A methionine sits on a helix of the mitochondrial-like 28S ribosomal protein S6 from Enteropneusta, with isoleucines and charged side chains for neighbors. That helix and the strands beside it form the site for a 117-residue nanobody. Every structure and binding effect described here is computed rather than measured.

Target sequence: MPRYEMALIFRALNRSETISAMKRVGESVIERGGQIRTIENLGEKDLPFKMVAHSQGYRRGRYIVMEFDGKPSIVSSMVEYLRRDVDVIRPAITKLRPFLNKTMECDGPKKIAPPRSLSDTM

Starting nanobody: QVQLVESGGGLVQPGGSLRLSCAASRSISDFLDVGWYRQAPGKERESVASHFIDGKTNYADSVKGRFTISRDNAKNTVYLQMNSLKPEDTAVYYCTTIEEDDLSNSWGQGTQVTVSS

Predicted structure:
């Protein structure tokens, strides 16, 4: 299963609210067939600009990062779910691919070691 | 940080069974999530099973129906019951936890499971 990083900015939750919010998020990952690797609470920080979510403006937020494994099909469902959560200012999910391409090298003309405009592989 | 010690691995024939244990240094009722990962030689660690604090479980497609994760709070132990074992299940199996109190994550040292005739 592919590995993802979920980066969440919550409103400035206290400790018990943070745990409760992450229980909801974790449960939604599990319900969709995901498995949680790590959760890291990066703390409460000033936002780089005023952000608007759920008809309110925020200048501070709590940053949390989760790594999880799951099928690609759950990513858009998770983002949609997270956007509806009133405690979430901004969700983002990014695929982590450190070894995904090791067996799928681009097979362009190797001896001409091109200045790259390779026949494309994605 | 909680200390985790896996046991119960070994050599088993195809079709056999093993039960892995993961003993924790403190109460497992404090864990938001417990899970099992495995790593075969030359591969990345992959998910096997998880047991969330609300009681929901999840399994990798390759083990679903054959493996069962469970908790025993009285023994502070997480189990992975592995039935109908296949050579493809050969790996080092790691127990993982996420603590509820501070969301900290811990991994055990691993236990080897080898499935061959």
């Amino acid at each position: 299963m592919p590995r993802y990083e979920m980066a969440l900015i919550f409103r400035a939750l206290n400790r018990s609210e943070t745990i409760s919010a992450m229980k909801r998020v974790g449960e939604s990952v599990i319900e969709r067939g995901g498995q949680i690797r790590t959760i890291e609470n990066l703390g409460e920080k000033d936002l780089p600009f005023k952000m608007v979510a759920h008809s309110q403006g925020y200048r501070r937020g709590r940053y949390i990062v989760m790594e999880f494994d799951g099928k690609p099909s759950i990513v858009s469902s998770m983002v949609e779910y997270l956007r509806r959560d009133v405690d979430v200012i901004r969700p983002a999910i990014t695929k982590l691919r450190p070894f995904l391409n090791k067996t799928m090298e681009c097979d362009g003309p190797k001896k001409i070691a091109p200045p790259r405009s390779l026949s494309d592989t994605m | 940080q909680v200390q985790l010690v896996e046991s119960g691995g070994g050599l088993v024939q195809p079709g056999g069974s093993l039960r892995l244990s993961c003993a924790a240094s403190r109460s497992i009722s404090d864990f938001l999530d417990v899970g099992w990962y495995r790593q075969a030689p030359g591969k990345e660690r992959e998910s096997v099973a998880s047991h969330f604090i609300d009681g929901k479980t999840n399994y990798a497609d390759s083990v679903k129906g054959r493996f069962t994760i469970s908790r025993d709070n009285a023994k502070n132990t997480v189990y992975l019951q592995m039935n109908s074992l296949k050579p493809e299940d050969t790996a080092v199996y790691y127990c993982t936890t996420i603590e509820e109190d501070d969301l900290s994550n811990s991994w055990g040292q691993g236990t080897q499971v080898t499935v061959s005739s």

Numbering runs sequentially along each chain, not by an antibody scheme. Every replacement is in the nanobody, and each mutant is compared with the parent sequence, meaning the best design so far.

The first mutant combines Leu32 to Phe, Asn58 to Ser, Glu100 to Lys and Asp101 to Glu, and is expected to be a weaker binder. In the parent, Leu32 leans on target Lys23, Asn58 hydrogen-bonds to the backbone of target Gly34, and Glu100 and Asp101 form salt bridges with target Lys23 and Arg15, respectively. The mutant cannot be placed reliably on the target, so the costly change is unknown.

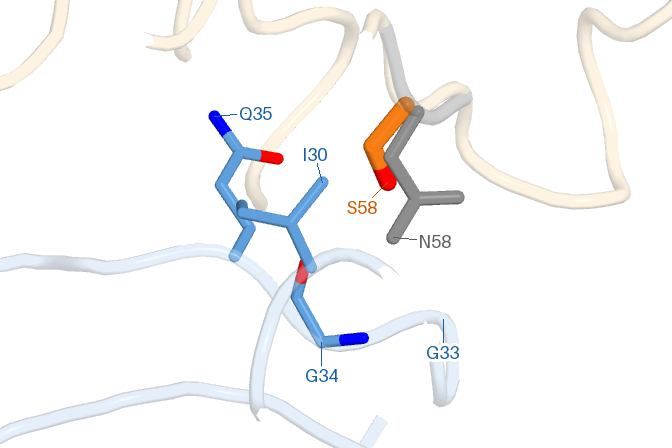
Asn58 to Ser on the parent's pose, with the old side chain gray, the new one orange, and target Ile30, Gly33, Gly34 and Gln35 blue. Each close-up shows one of several predicted models, with close polar atoms joined by dashes; the text follows the consensus of the predictions, so the two can differ.

Asn105 to Ser, in CDR3, is strongly favored by the calculation. The smaller serine still rests against target Thr38 but gives up asparagine's hydrogen bond to the backbone of target Arg37. These contacts do not explain the gain. Ser105 joins the parent sequence.

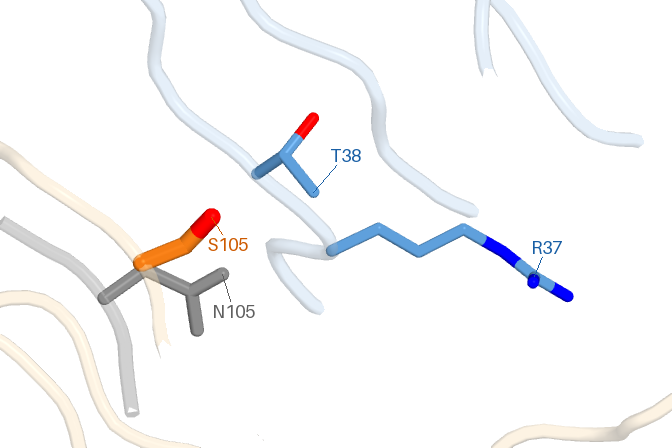
Asn105 to Ser beside target Arg37 and Thr38.

With Asp33 to Glu, Phe52 to Leu and Leu103 to Asp, the nanobody is expected to be a much weaker binder. No dependable complex emerges. In the parent, Leu103 of CDR3 lies against target Ile19, Met22 and Ile39. Burying a charge among those nonpolar side chains is a plausible cost, though the other replacements may contribute.

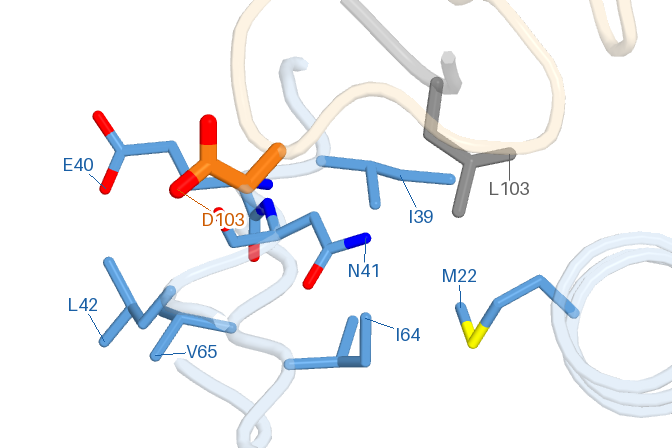
Leu103 to Asp on the parent's pose, near target Met22, Ile39 and Asn41.

Ile53 to Pro, Leu103 to Asp and Ser105 to Leu together are heavily disfavored, and the binding geometry is uncertain. Aspartate again replaces a leucine on a hydrophobic patch, which adds to the suspicion. Still, proline could distort CDR2 even though Ile53 has no consistent target contact, and leucine could crowd target Thr38.

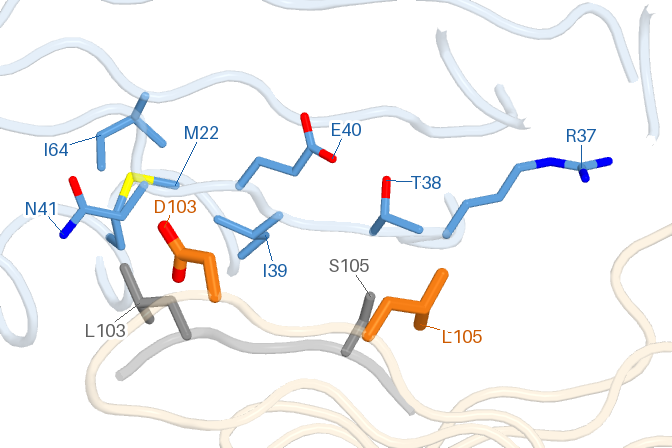
Leu103 to Asp and Ser105 to Leu on the parent's pose, with target Met22, Arg37, Thr38 and Ile39.

Ile98 to Leu alone is expected to make a far weaker binder. This CDR3 isoleucine sits against the target strand at Ile36, Thr38 and Ile39, whereas the mutant finds no convincing fit. Leucine has the same atoms but branches farther from the backbone, so shape seems to matter here beyond hydrophobicity.

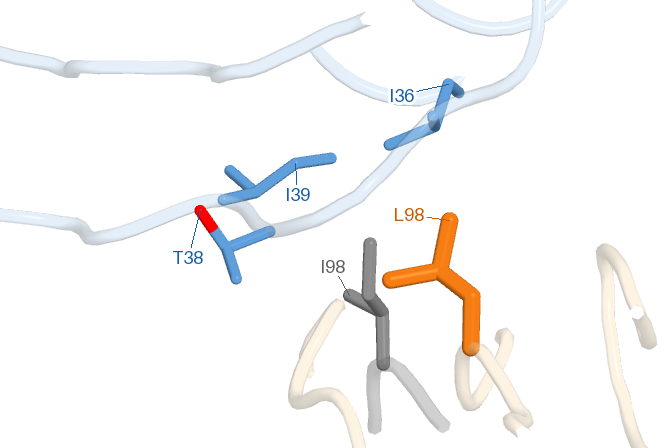
Ile98 to Leu with target Ile36, Thr38 and Ile39.

The mutant carrying Phe52 to Leu, Asp54 to Gly, Asn58 to Ser and Asp101 to Glu is strongly disfavored. The parent's Phe52, in CDR2, covers target Gly26, Glu27 and Ile30, while Asp54 sits close to the like charge of target Glu27. Removing that acid should ease repulsion, but without a trustworthy complex the effects cannot be separated.

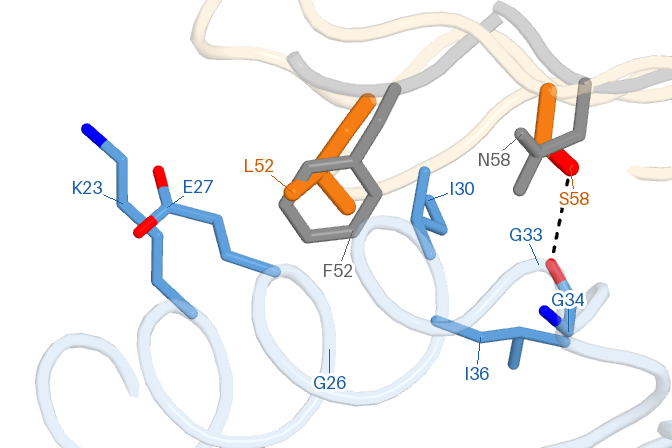
Phe52 to Leu and Asn58 to Ser near target Gly26, Glu27, Ile30 and Gly34.

Ser50 to Gly, in CDR2, is disfavored by the calculation. Serine presses against target Gln35, which glycine only grazes. The lost contact, perhaps along with a more flexible backbone, may account for the decline.

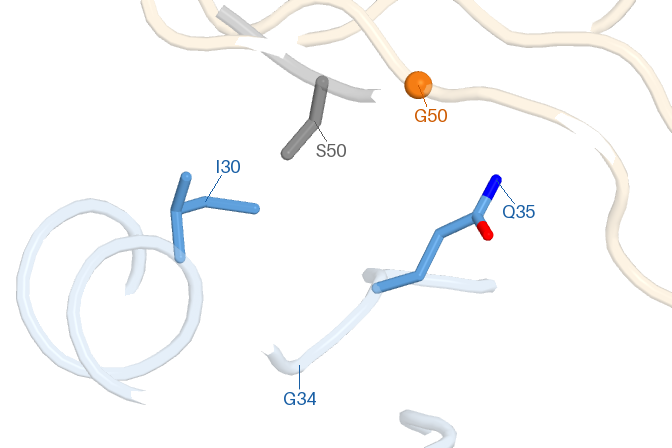
Ser50 to Gly with target Ile30, Gly34 and Gln35.

Changing Leu32 to Phe, Asp101 to Ser and Leu103 to Asn gives what is expected to be a much weaker binder. Its contacts are unresolved, but once again a polar group replaces the leucine facing target Met22 and Ile39. Even an uncharged polar residue may suit that patch poorly, although this mutant does not isolate the effect.

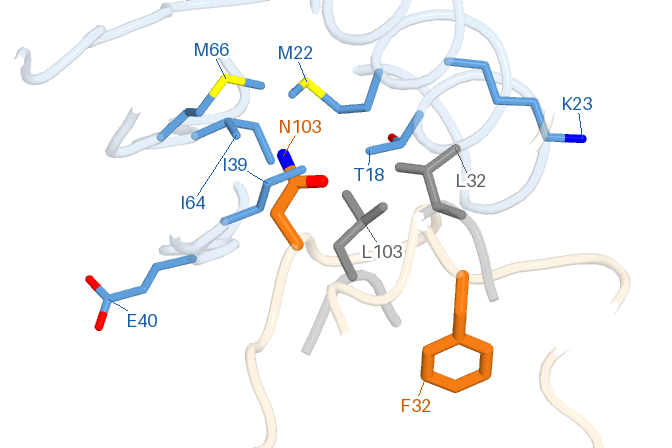
Leu103 to Asn and Leu32 to Phe on the parent's pose, near target Met22, Lys23 and Ile39.

Leu103 to Phe is expected to yield a stronger binder. The ring keeps the contacts with target Met22 and Ile39 and trades target Ile19 for Thr18. A broader nonpolar surface probably fills the patch better. Elsewhere, framework contacts with target Gln35 rearrange and the binder's Ser105 eases off target Thr38. Phe103 is carried forward.

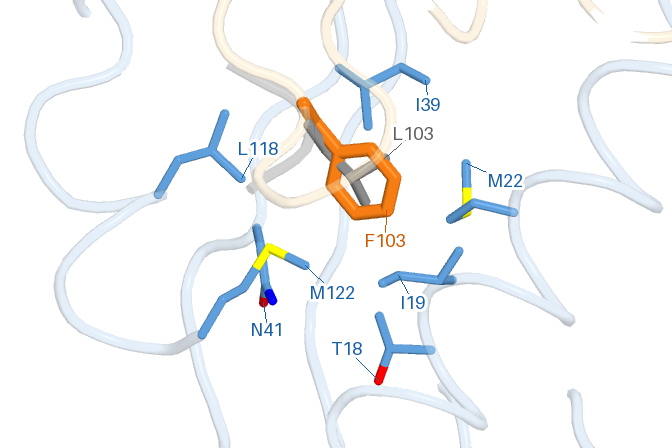
Leu103 to Phe among target Thr18, Ile19, Met22 and Ile39.

Asp102 to Gly is sharply disfavored. Neither residue touches the target consistently, yet the nanobody shifts and its Lys56 loses contact with target Ile30. One possible reading is that aspartate helps shape CDR3 and glycine lets the loop loosen.

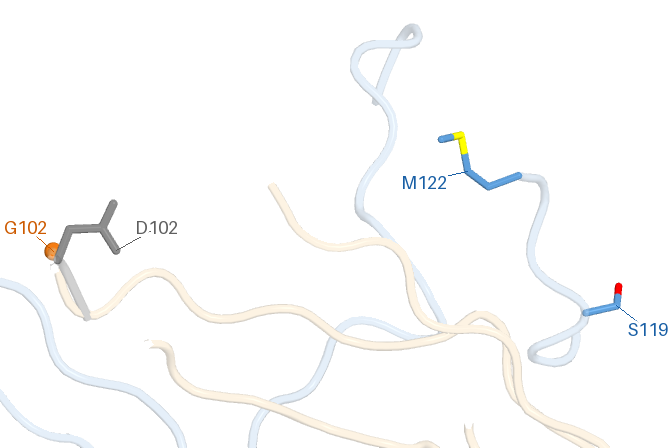
Asp102 to Gly with target Ser119 and Met122.

Leu32 to Phe, Val34 to Ser, Asp54 to Gly and Ser105 to Gln are favored as a group. Where Leu32 in CDR1 meets only target Lys23, phenylalanine also reaches target Met22 and Ile39. Gly54 removes the acid near target Glu27, Gln105 hydrogen-bonds to the backbone of target Arg37, and position 34 stays off the interface.

Some contacts disappear, including a backbone hydrogen bond between the binder's Arg45 and target Arg37. Wider packing and less repulsion plausibly outweigh the losses, but no single replacement can take the credit. All four enter the parent sequence.

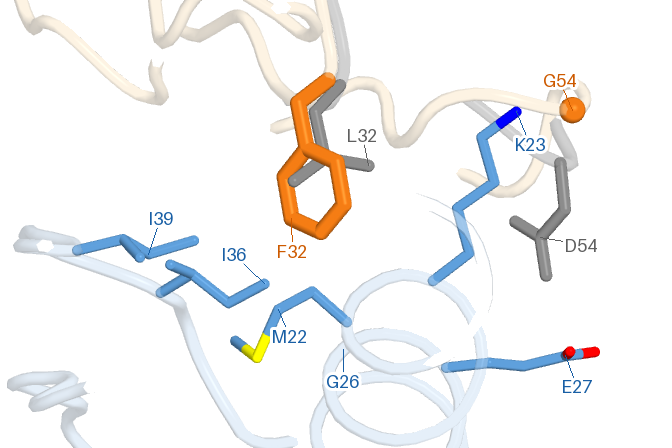
Leu32 to Phe and Asp54 to Gly with target Met22, Lys23, Glu27 and Ile39.

A mutant with Phe52 to Leu, Lys56 to Ala and Asp102 to Gly is expected to be a far weaker binder. It has no well-defined placement. Alanine cannot keep lysine's salt bridge to target Glu31, but Gly102 is already damaging alone and could be enough to explain the result.

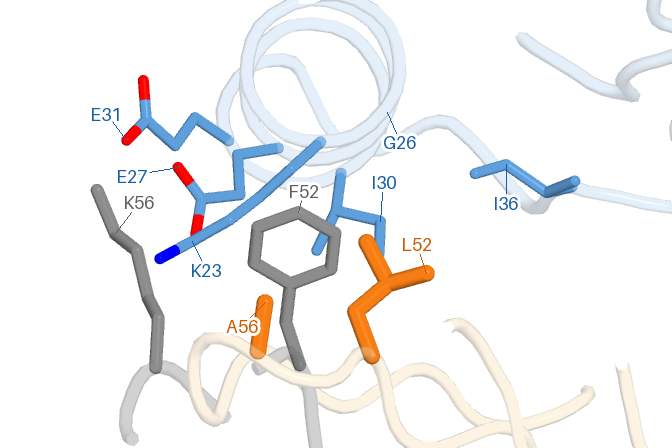
Phe52 to Leu and Lys56 to Ala near target Gly26, Glu27, Ile30 and Glu31.

Combining Asp33 to Leu, Phe52 to Leu and Glu100 to Lys is expected to produce a stronger binder. Leu33 settles against target Ile36, which aspartate hardly reaches. Leu52 lets go of that isoleucine but still covers target Gly26, Glu27 and Ile30. Lys100 stays on target Ile19 while giving up the salt bridge to target Lys23.

The new hydrophobic contact may offset those losses, though it is not tested alone. All three replacements are kept, including two seen earlier in disfavored mutants: a poor combination does not condemn each of its members.

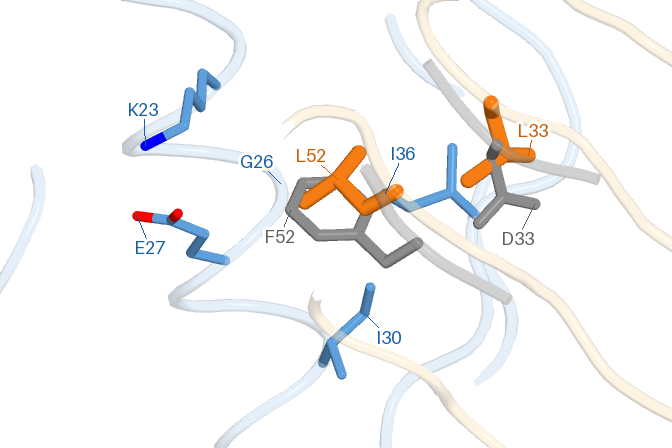
Phe52 to Leu and Asp33 to Leu with target Gly26, Glu27, Ile30 and Ile36.

Lys56 to Ala, Asn58 to Ser and Asp101 to Glu leave predicted binding about the same. The salt bridge to target Glu31 and the hydrogen bond to target Gly34 vanish, while the binder's Glu101 and Glu44 pair with target Arg15 and Arg3, respectively. Gains and losses may cancel, and the parent sequence stays.

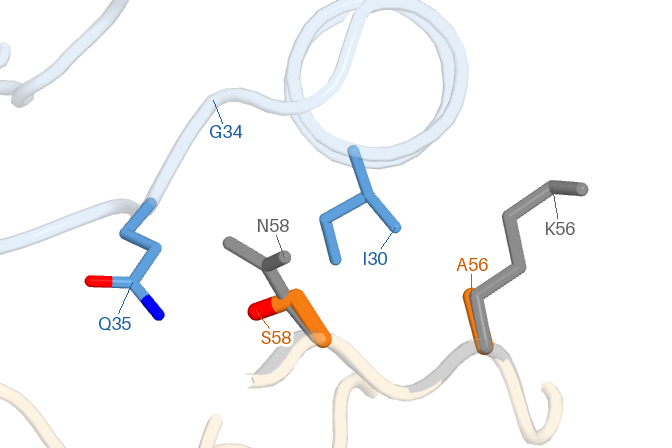
Asn58 to Ser and Lys56 to Ala, with the parent laid onto the mutant's pose, near target Ile30, Gly34 and Gln35.

Lys56 to Arg is neither favored nor disfavored by the calculation. Arginine keeps the salt bridge to target Glu31 and touches target Ile30 in place of Glu27. Either long, positive side chain appears to serve, and lysine remains.

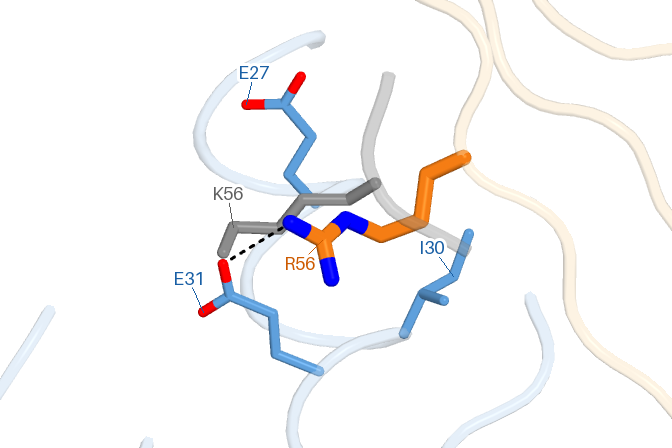
Lys56 to Arg beside target Glu27, Ile30 and Glu31.

Phe32 to Ile is strongly disfavored. The ring spans target Met22, Lys23 and Ile39, whereas isoleucine only brushes target Ile19 and Met22. The nanobody moves, bringing its Tyr37 against the target strand at Ile36 and Arg37. This single replacement suggests that the ring's reach helps hold the parent in position.

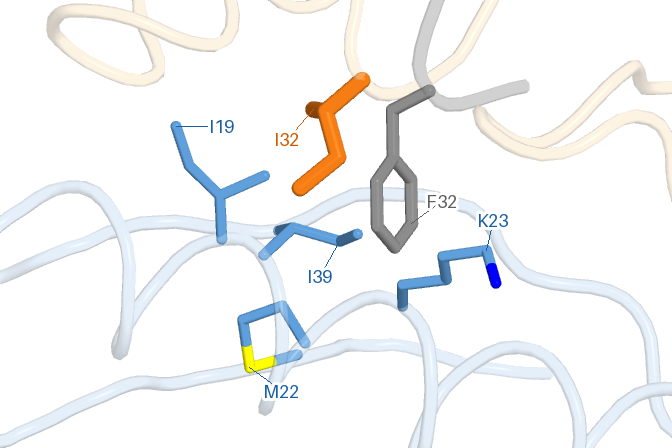
Phe32 to Ile with target Ile19, Met22, Lys23 and Ile39.

With Leu33 to Met, Leu52 to Tyr, Asn58 to Asp and Ile98 to Leu, a much weaker binder is expected. In the parent these positions touch both the target's helix and its strand, but the mutant's contacts cannot be assigned with confidence. Leu98 is a natural suspect, given its earlier result alone.

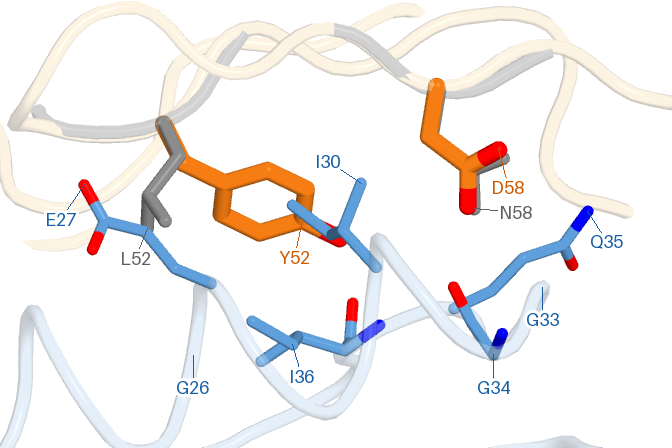
Leu52 to Tyr and Asn58 to Asp on the parent's pose, near target Gly26, Glu27, Ile30 and Gly34.

Phe32 to Leu, Lys56 to Gly, Lys100 to Met and Asp101 to Glu are heavily disfavored together, with no reliable complex to inspect. The mutant removes both the ring on target Met22 and the charge paired with target Glu31. Either loss may matter, and the parent sequence is retained.

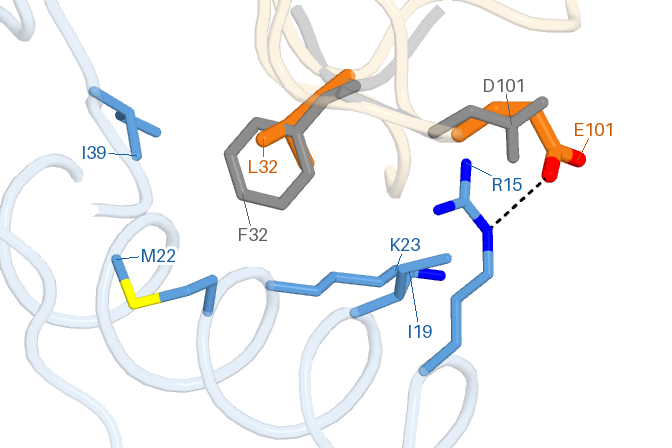
Phe32 to Leu and Asp101 to Glu with target Arg15, Met22, Lys23 and Ile39.

The best design overall differs from the start by Phe32, Leu33, Ser34, Leu52, Gly54, Lys100, Phe103 and Gln105. It is expected to be a far stronger binder than the starting nanobody, and its interface is predicted with confidence.

Final sequence: QVQLVESGGGLVQPGGSLRLSCAASRSISDFFLSGWYRQAPGKERESVASHLIGGKTNYADSVKGRFTISRDNAKNTVYLQMNSLKPEDTAVYYCTTIEKDDFSQSWGQGTQVTVSS

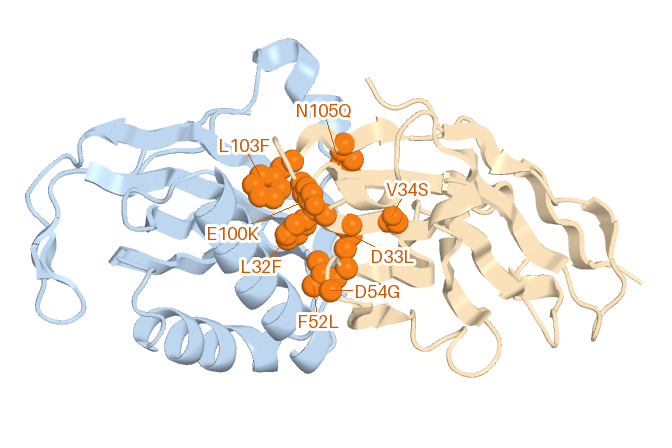
The final complex, with the target pale blue, the nanobody pale orange and side chains that differ from the start as orange spheres.

Above all, the predictions favor a binder that covers target Met22 and Ile39 with large nonpolar side chains, here Phe32 and Phe103. Along the target strand, they favor isoleucine at binder position 98 against Thr38, accompanied in the best design by Leu33 on target Ile36 and Gln105 bonded to the backbone of target Arg37. That bond appears optional, since serine also does well at 105. Ser50 is preferred to glycine near target Gln35.

Along the target helix, the favored designs put leucine or phenylalanine at binder position 52 over Gly26 and Ile30, and the best has no acid at 54 beside target Glu27. Salt bridges look more negotiable: lysine or arginine at 56 can pair with target Glu31, and other pairs come and go without a net predicted penalty. The calculations argue against isoleucine at 32, leucine at 98, and glycine at 50 or 102, even though 102 has no steady contact with the target. On the evidence of combined replacements, they also argue against a polar or charged residue at 103.